Tuning a nanobody against a DUF2969 protein

The starting design was a 118-residue nanobody sitting against a largely helical face of its target, a DUF2969 domain-containing protein from Lactobacillaceae. All structures and outcomes described here are model predictions, and none comes from an experiment.

Target sequence: MLKITYLDGGIEKTKEYKNGDQFVAIQQLEVPDFEDYVKIVRVTEDNQELSLKDSTMYGLYNYLINK

Starting nanobody: EVQLVESGGGLVQPGGSLTLSCAASGSTSSIYLTAWYRQAPGKKRELVAGISSSGSTFYADSVKGRFTISRDNAKNSVYLQMNSLRAEDTAVYYCAVVNGVLRGPAHWGQGTLVTVSS

Predicted starting complex, target first:
Amino acid sequence: MLKITYLDGGIEKTKEYKNGDQFVAIQQLEVPDFEDYVKIVRVTEDNQELSLKDSTMYGLYNYLINK
Amino acid sequence: EVQLVESGGGLVQPGGSLTLSCAASGSTSSIYLTAWYRQAPGKKRELVAGISSSGSTFYADSVKGRFTISRDNAKNSVYLQMNSLRAEDTAVYYCAVVNGVLRGPAHWGQGTLVTVSS
């Protein structure tokens, strides 16, 4: 379970994926779930908070593909 | 660079089965995951299923329990077994490879048409 808390117009919202691989595959679409620069407040993978160097959807993508 | 060849599409009756294949050639050692997407007429392309290099899999809710993704590393191929097909599964199916660059140079196949009609 990948759970992302992100900012949409200054409001915290959440989105869940089965795993990071599902998120990565969806962000490959021409119309992905999120624009690359959307800010992340916090993200957990299997209830463990991830420490991102870049707290954006692009930063999360790069974290997942390089871990 | 990676070349992808999709095959296995066709016309099938509701309740039928098909196996789609995605054969990769070229520089395949950096593949992070391979996934199947589909696009029905008038709709946006959507994720169907994927398999990572570690062997983890994921499925769209609409196909869970009916479709199975698998990989044969010796053949550099990924397969989508589609069972219990429904009219709503009618679409062009594409495979794609993710190798690190977000929406980088196209690693999409040409697409294979699946038509489910009574």

Residues are numbered sequentially along each chain, not by an antibody scheme. In CDR1, the nanobody's Tyr32 and Leu33 lay against target Asp21 and Val24, with Tyr32 also reaching Leu64 and Ile65. In CDR2, Ser56 hydrogen-bonded to target Asp21, and Phe58 covered Asp21, Gln22 and Ala25. Framework residues Tyr37, Arg45 and Leu47 met the target around Ala25 and Leu29. In CDR3, Val98 rested on target Gln28, Leu102 sat among Gln27, Gln28, Tyr58 and Tyr61, and Arg103 formed a salt bridge with target Asp36.

Each design below was made from, and compared with, the best one so far, called the parent.

Design 1. Phe58Tyr gave a poorer predicted binder. The phenylalanine had rested on target Asp21, Gln22 and Ala25, and the variant could not be placed reliably. Tyrosine adds only a hydroxyl, which may have been awkward to fit or bury there.

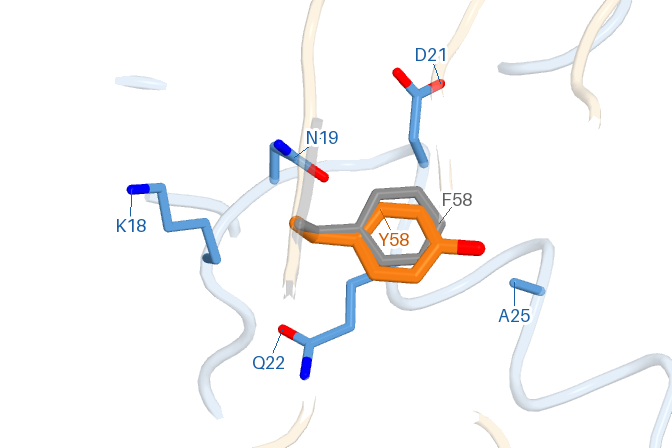
Phe58Tyr, with the old side chain in gray, the new one in orange, and target Lys18, Asn19, Asp21, Gln22 and Ala25 in blue. In every panel, a dashed line is a polar contact in that particular model; the discussion ignores those that don't recur across predictions.

Design 2. With Ser52Met, predicted affinity was far lower. This CDR2 serine had only grazed target Asp21, and no dependable pose emerged for the mutant. A lightly touching residue can still occupy a tight space, and methionine was perhaps too long for it.

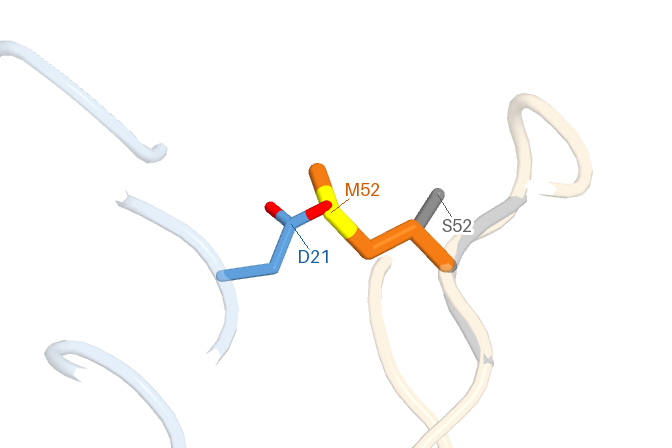
Ser52Met beside target Asp21, with the variant laid onto the parent's pose.

Design 3. Phe58Tyr + Arg103Glu was inferior by the score. Besides repeating the ring change, it put a negative charge where arginine had paired with target Asp36. Repulsion is plausible, but the binding mode was uncertain and Phe58Tyr had already hurt by itself, so the glutamate's effect was unclear.

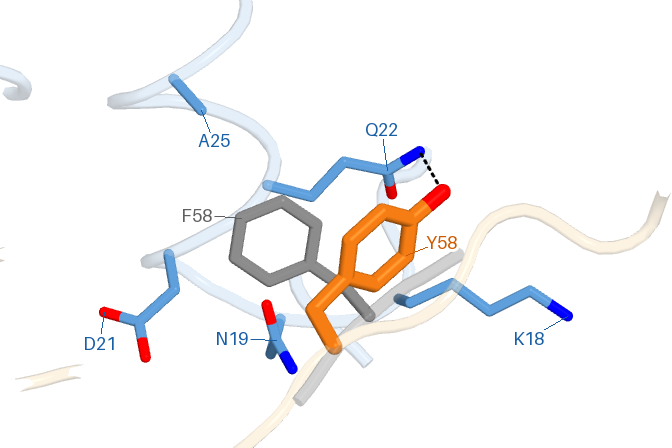
The Phe58Tyr mutation of this pair, near target Lys18, Asn19, Asp21, Gln22 and Ala25.

Design 4. Leu33Asp made a much poorer predicted binder. The leucine had lain across target Asp21, Val24 and Ala25, and the variant had no convincing placement. Aspartate probably suited this patch badly, offering little to the nonpolar residues while bringing one carboxylate close to another.

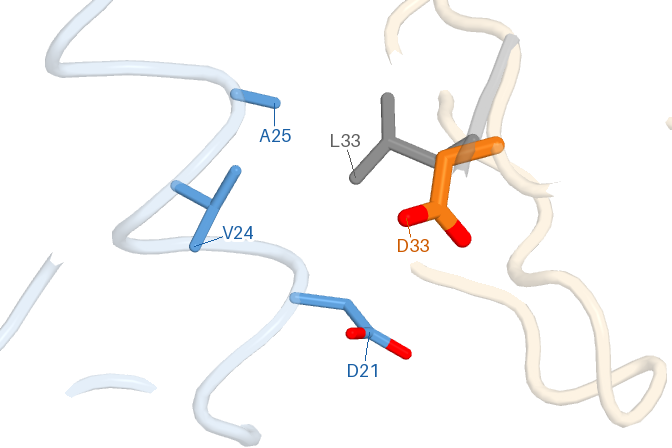
Leu33Asp overlaid on the parent's pose, with target Asp21, Val24 and Ala25.

Design 5. Val98Gln lowered predicted affinity sharply. Valine, near the start of CDR3, had pressed against target Gln28. The mutant's pose was unresolved, but a longer, polar side chain may have been a poor fit for a space that suited a compact, nonpolar one.

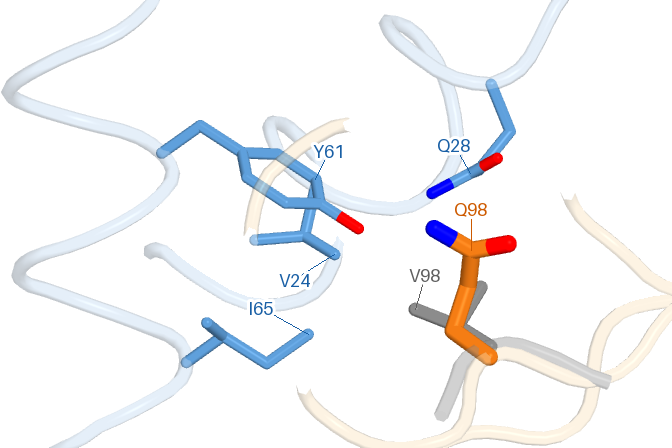
Val98Gln on the parent's pose, with target Val24, Gln28, Tyr61 and Ile65.

Design 6. Tyr32Asn + Phe58Thr was far inferior by the score. Tyr32 had hydrogen-bonded to target Asp21 and the Leu64 backbone while leaning on Val24 and Ile65, and Phe58 had covered the patch around target Gln22. Without both rings, the nanobody found no reliable pose. Lost contact surface is a likely cause, though the blame could not be divided.

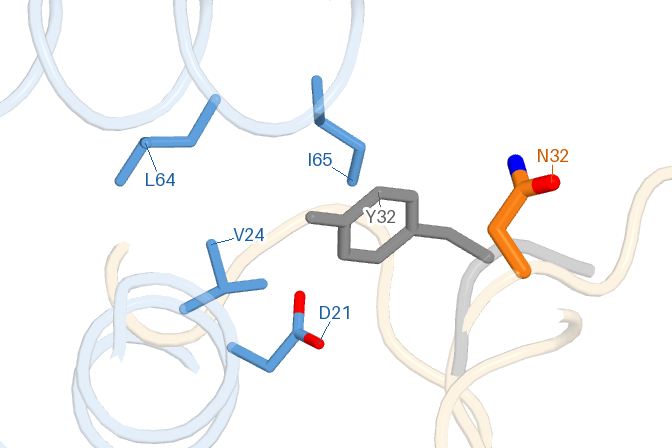
Tyr32Asn laid onto the parent's pose, among target Asp21, Val24, Leu64 and Ile65.

Design 7. Val98Lys produced a far poorer predicted binder. As with glutamine, nothing firm could be said about what replaced the valine's contact with target Gln28. Together, the two substitutions suggested that this position has little tolerance for long, polar side chains, charged or not.

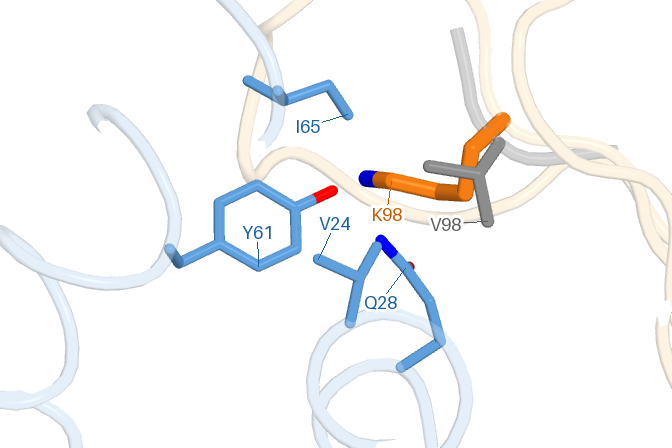
Val98Lys superimposed on the parent's pose, near target Val24, Gln28, Tyr61 and Ile65.

Design 8. Asn99Pro raised predicted affinity, and this design became the parent. The CDR3 asparagine had made no consistent contact, and proline only brushed target Ile65. Elsewhere, Tyr32 gained packing against target Leu64, and the backbones of Thr57 and Val101 hydrogen-bonded to target Asn19 and Asn66, respectively, although Arg103 lost its bond to the target Gln27 backbone. Proline restricts the backbone, so it may have helped by shaping the loop.

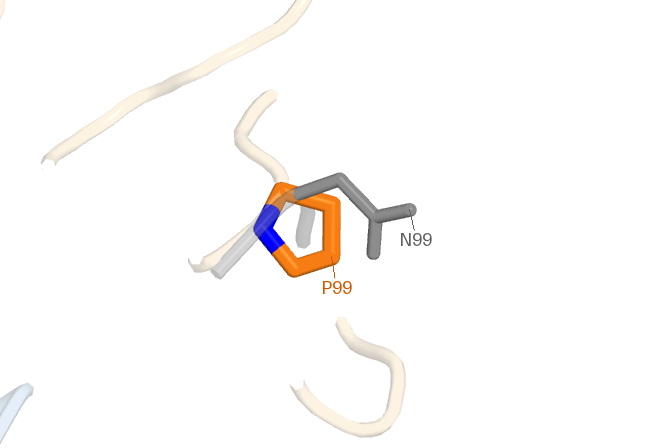
Asn99Pro, with no target residue close enough to be drawn.

Design 9. Ala106Gln was inferior to the new parent by the score. This CDR3 alanine had nestled against target Gln28 and hydrogen-bonded to it through the backbone, whereas glutamine hardly reached it. Arg45 gained a salt bridge to target Glu30, but Leu33 lost contact with target Val24 and Ala25. The larger side chain seems to have nudged the whole nanobody.

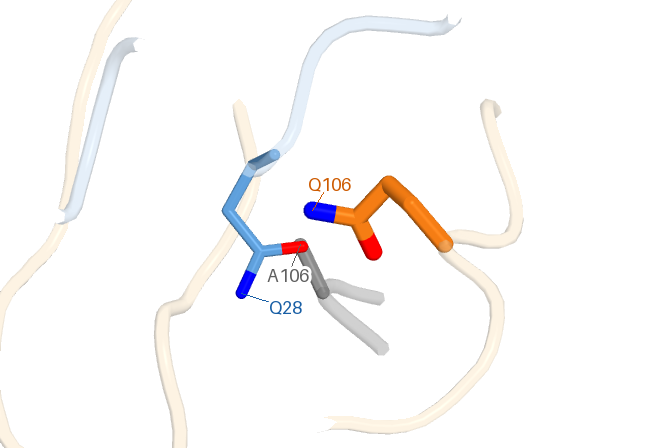
Ala106Gln next to target Gln28, with the parent laid onto the new pose.

Design 10. Leu102Asp gave a better predicted binder and was carried forward with Pro99. Although well packed in the starting design, Leu102 only skimmed target Ile65 in the parent. Aspartate lay against target Asn62 and hydrogen-bonded to Asn66, amides that suit a carboxylate. Val101 lost its own bond to Asn66, but Arg103 regained the target Gln27 backbone and added contacts with Asp36 and Asn62, so some of the benefit probably came through this neighbor.

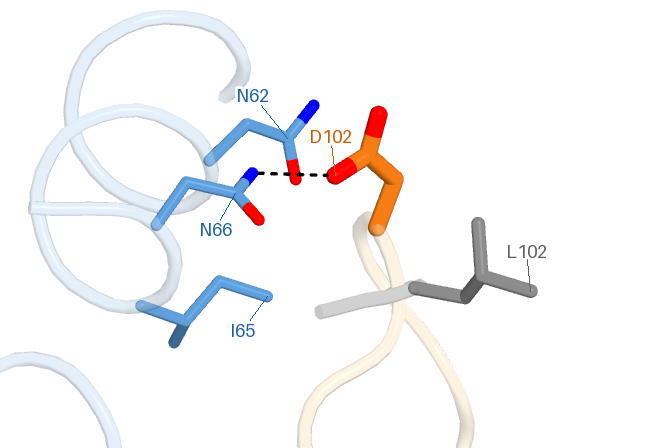
Leu102Asp with target Asn62, Ile65 and Asn66.

Design 11. Predicted affinity was lower for Pro99Asp + Asp102Ile. Asp99 made only glancing contact with target Ile65, and isoleucine gave up the interactions with target Asn62 and Asn66. The Thr57 backbone did gain a hydrogen bond to target Lys18. A looser loop, the missing polar contact or both could account for the decline.

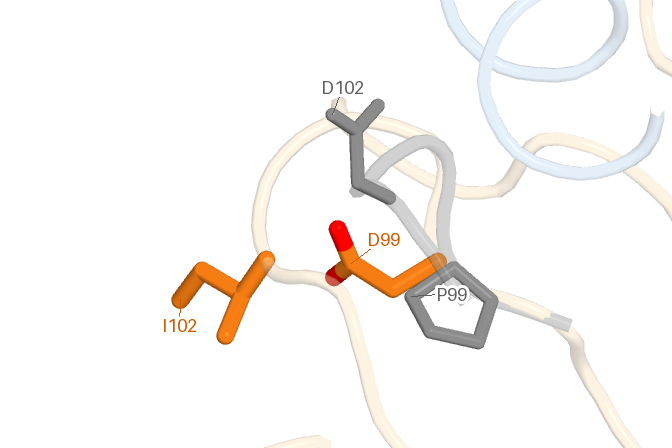
Pro99Asp + Asp102Ile, with the parent laid onto the new pose and no target residue near enough to draw.

Design 12. Arg103Tyr was a much poorer predicted binder. The arginine had formed a salt bridge with target Asp36, hydrogen-bonded to Gln27 and Asn62, and lain against Tyr58 and Tyr61. Tyrosine merely brushed target Asn62 and Ile65, and neighboring Asp102 lost its packing. A neutral ring apparently could not replace arginine's reach and charge.

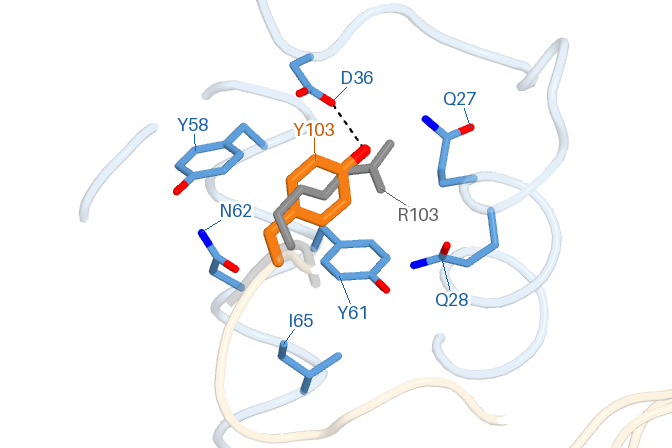
Arg103Tyr among target Gln27, Gln28, Asp36, Tyr58, Tyr61, Asn62 and Ile65.

Design 13. Arg103Ile lowered predicted affinity, though less severely than tyrosine had. Isoleucine found some packing against target Asn62 and Ile65, which may have softened the loss. The salt bridge was gone, however, and the nanobody's Asp102 let go of target Asn62 and Asn66. Positions 102 and 103 appeared to support each other.

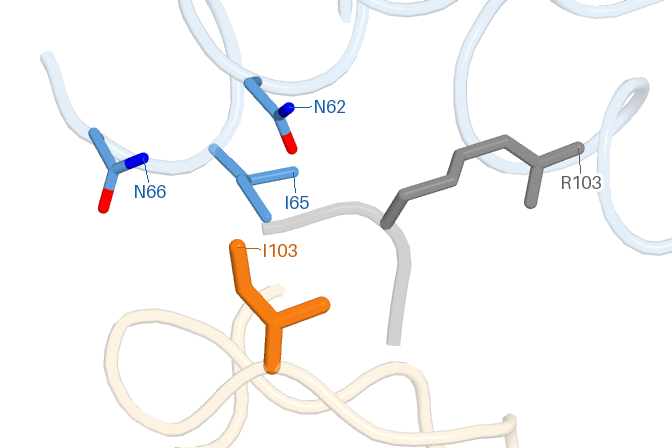
Arg103Ile near target Asn62, Ile65 and Asn66, with the parent overlaid on the new pose.

Design 14. By the score, Phe58Thr alone was far inferior. The ring had spanned target Lys18, Asp21, Gln22 and Ala25, while threonine scarcely met Asn19 and Gln22. The nanobody's Tyr32, Leu33 and Ser52 also lost contacts. Threonine was probably too short and polar to keep this side of the interface seated.

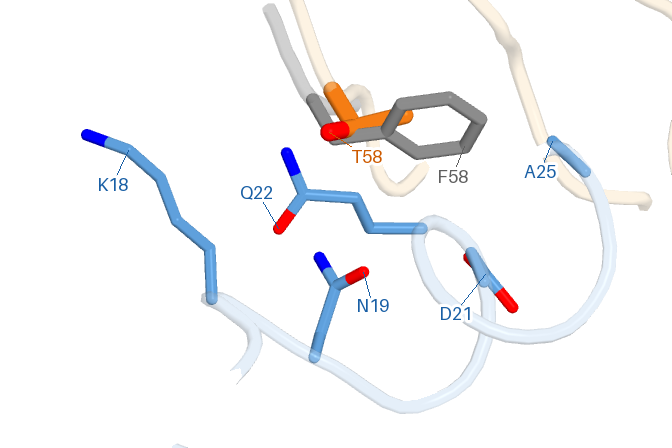
Phe58Thr facing target Lys18, Asn19, Asp21, Gln22 and Ala25.

Design 15. For Ser56Tyr + Asp102Gln, predicted affinity was much lower. Both original residues had made hydrogen bonds, Ser56 to target Asp21 and Asp102 to target Asn66, and the variant could not be positioned with confidence. Tyrosine may have crowded Asp21, or glutamine may have disturbed CDR3, but neither mutation was tested alone.

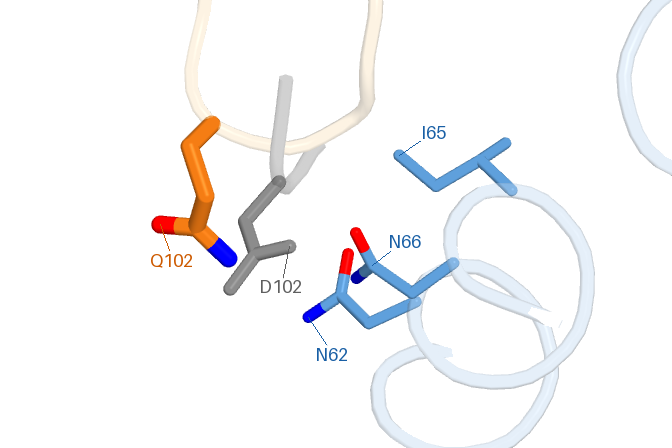
Asp102Gln on the parent's pose, with target Asn62, Ile65 and Asn66.

Design 16. Phe58Leu + Gly100Arg was superior by the score and became the parent. Leucine kept the packing against target Lys18, Asp21 and Gln22, though not Ala25. Where glycine had only grazed target Ile65, arginine lay against it and hydrogen-bonded to its backbone. In the framework, Asp61 gained a salt bridge with target Lys18 and Leu47 reached Gln22, while Tyr32, Leu33 and Lys44 gave up some contact. Either mutation, or both, could have supplied the gain.

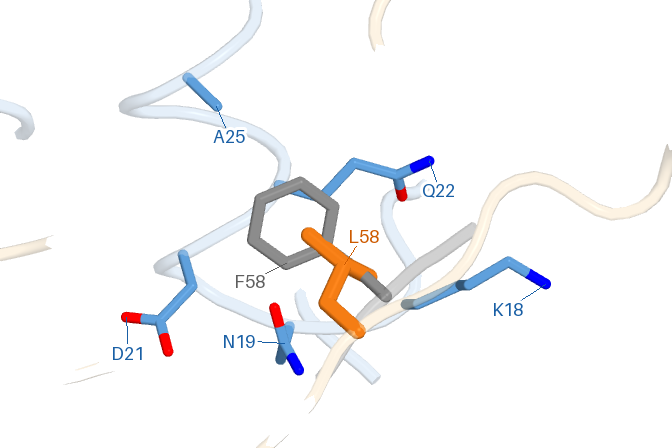
Phe58Leu with target Lys18, Asn19, Asp21, Gln22 and Ala25.

Design 17. Pro99Leu yielded a far poorer predicted binder. Proline had made only faint contact with target Ile65, yet replacing it left no trustworthy pose. Direct contacts did not explain so large a drop, which again pointed to a role in loop shape.

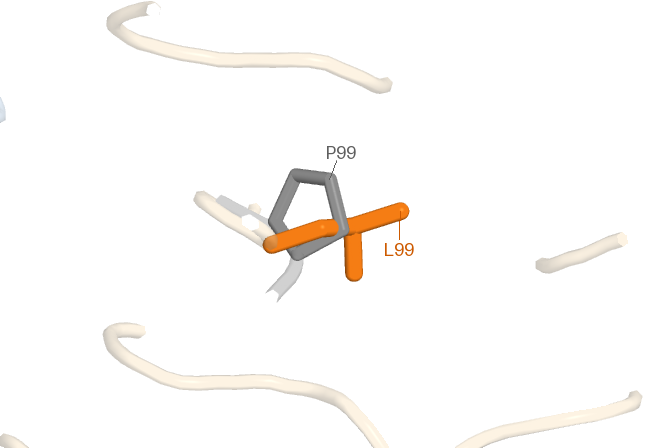
Pro99Leu laid onto the parent's pose, with no target residue close enough to show.

The best overall was design 16, carrying Phe58Leu + Asn99Pro + Gly100Arg + Leu102Asp. It was a far better predicted binder than the starting nanobody, and its interface was modelled with confidence.

Final nanobody: EVQLVESGGGLVQPGGSLTLSCAASGSTSSIYLTAWYRQAPGKKRELVAGISSSGSTLYADSVKGRFTISRDNAKNSVYLQMNSLRAEDTAVYYCAVVPRVDRGPAHWGQGTLVTVSS

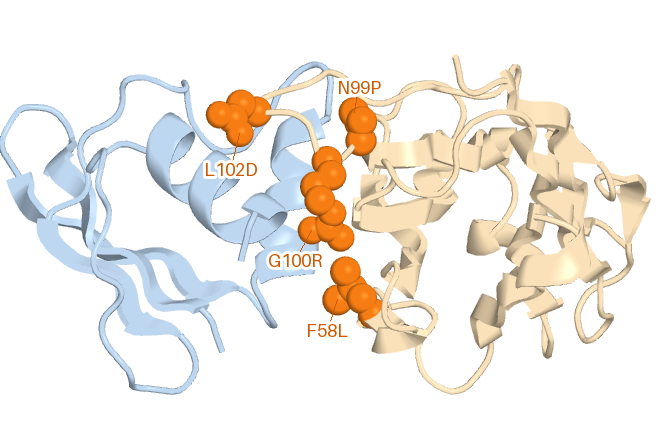
The whole final complex, with the target in pale blue, the nanobody in pale orange and the side chains that differ from the start as orange spheres.

So what does this target want from a binder? Along the target stretch from Asp21 to Leu29, the predictions favor nonpolar cover edged with hydrogen bonds. That means leucine at binder position 33, a compact Val98 and a small Ala106 against target Gln28, and phenylalanine or leucine at binder position 58, the latter tested only alongside Arg100. The nanobody's Tyr32, Tyr37, Arg45, Leu47 and Asp61 also carry the modelled interface, although none was varied alone.

Around target Asp36 and the helix from Tyr58 to Asn66, the predictions favor a CDR3 with proline at 99, probably for shape, aspartate at 102 to meet the target's asparagines, and arginine at 103 to pair with Asp36 while lying against the target's tyrosines. Arginine at 100 may add a hold on target Ile65.

The changes to avoid in the binder, by the same predictions, are an acid at 33, methionine at 52, tyrosine or threonine at 58, long polar side chains at 98 or 106, and the loss of Pro99 or Arg103.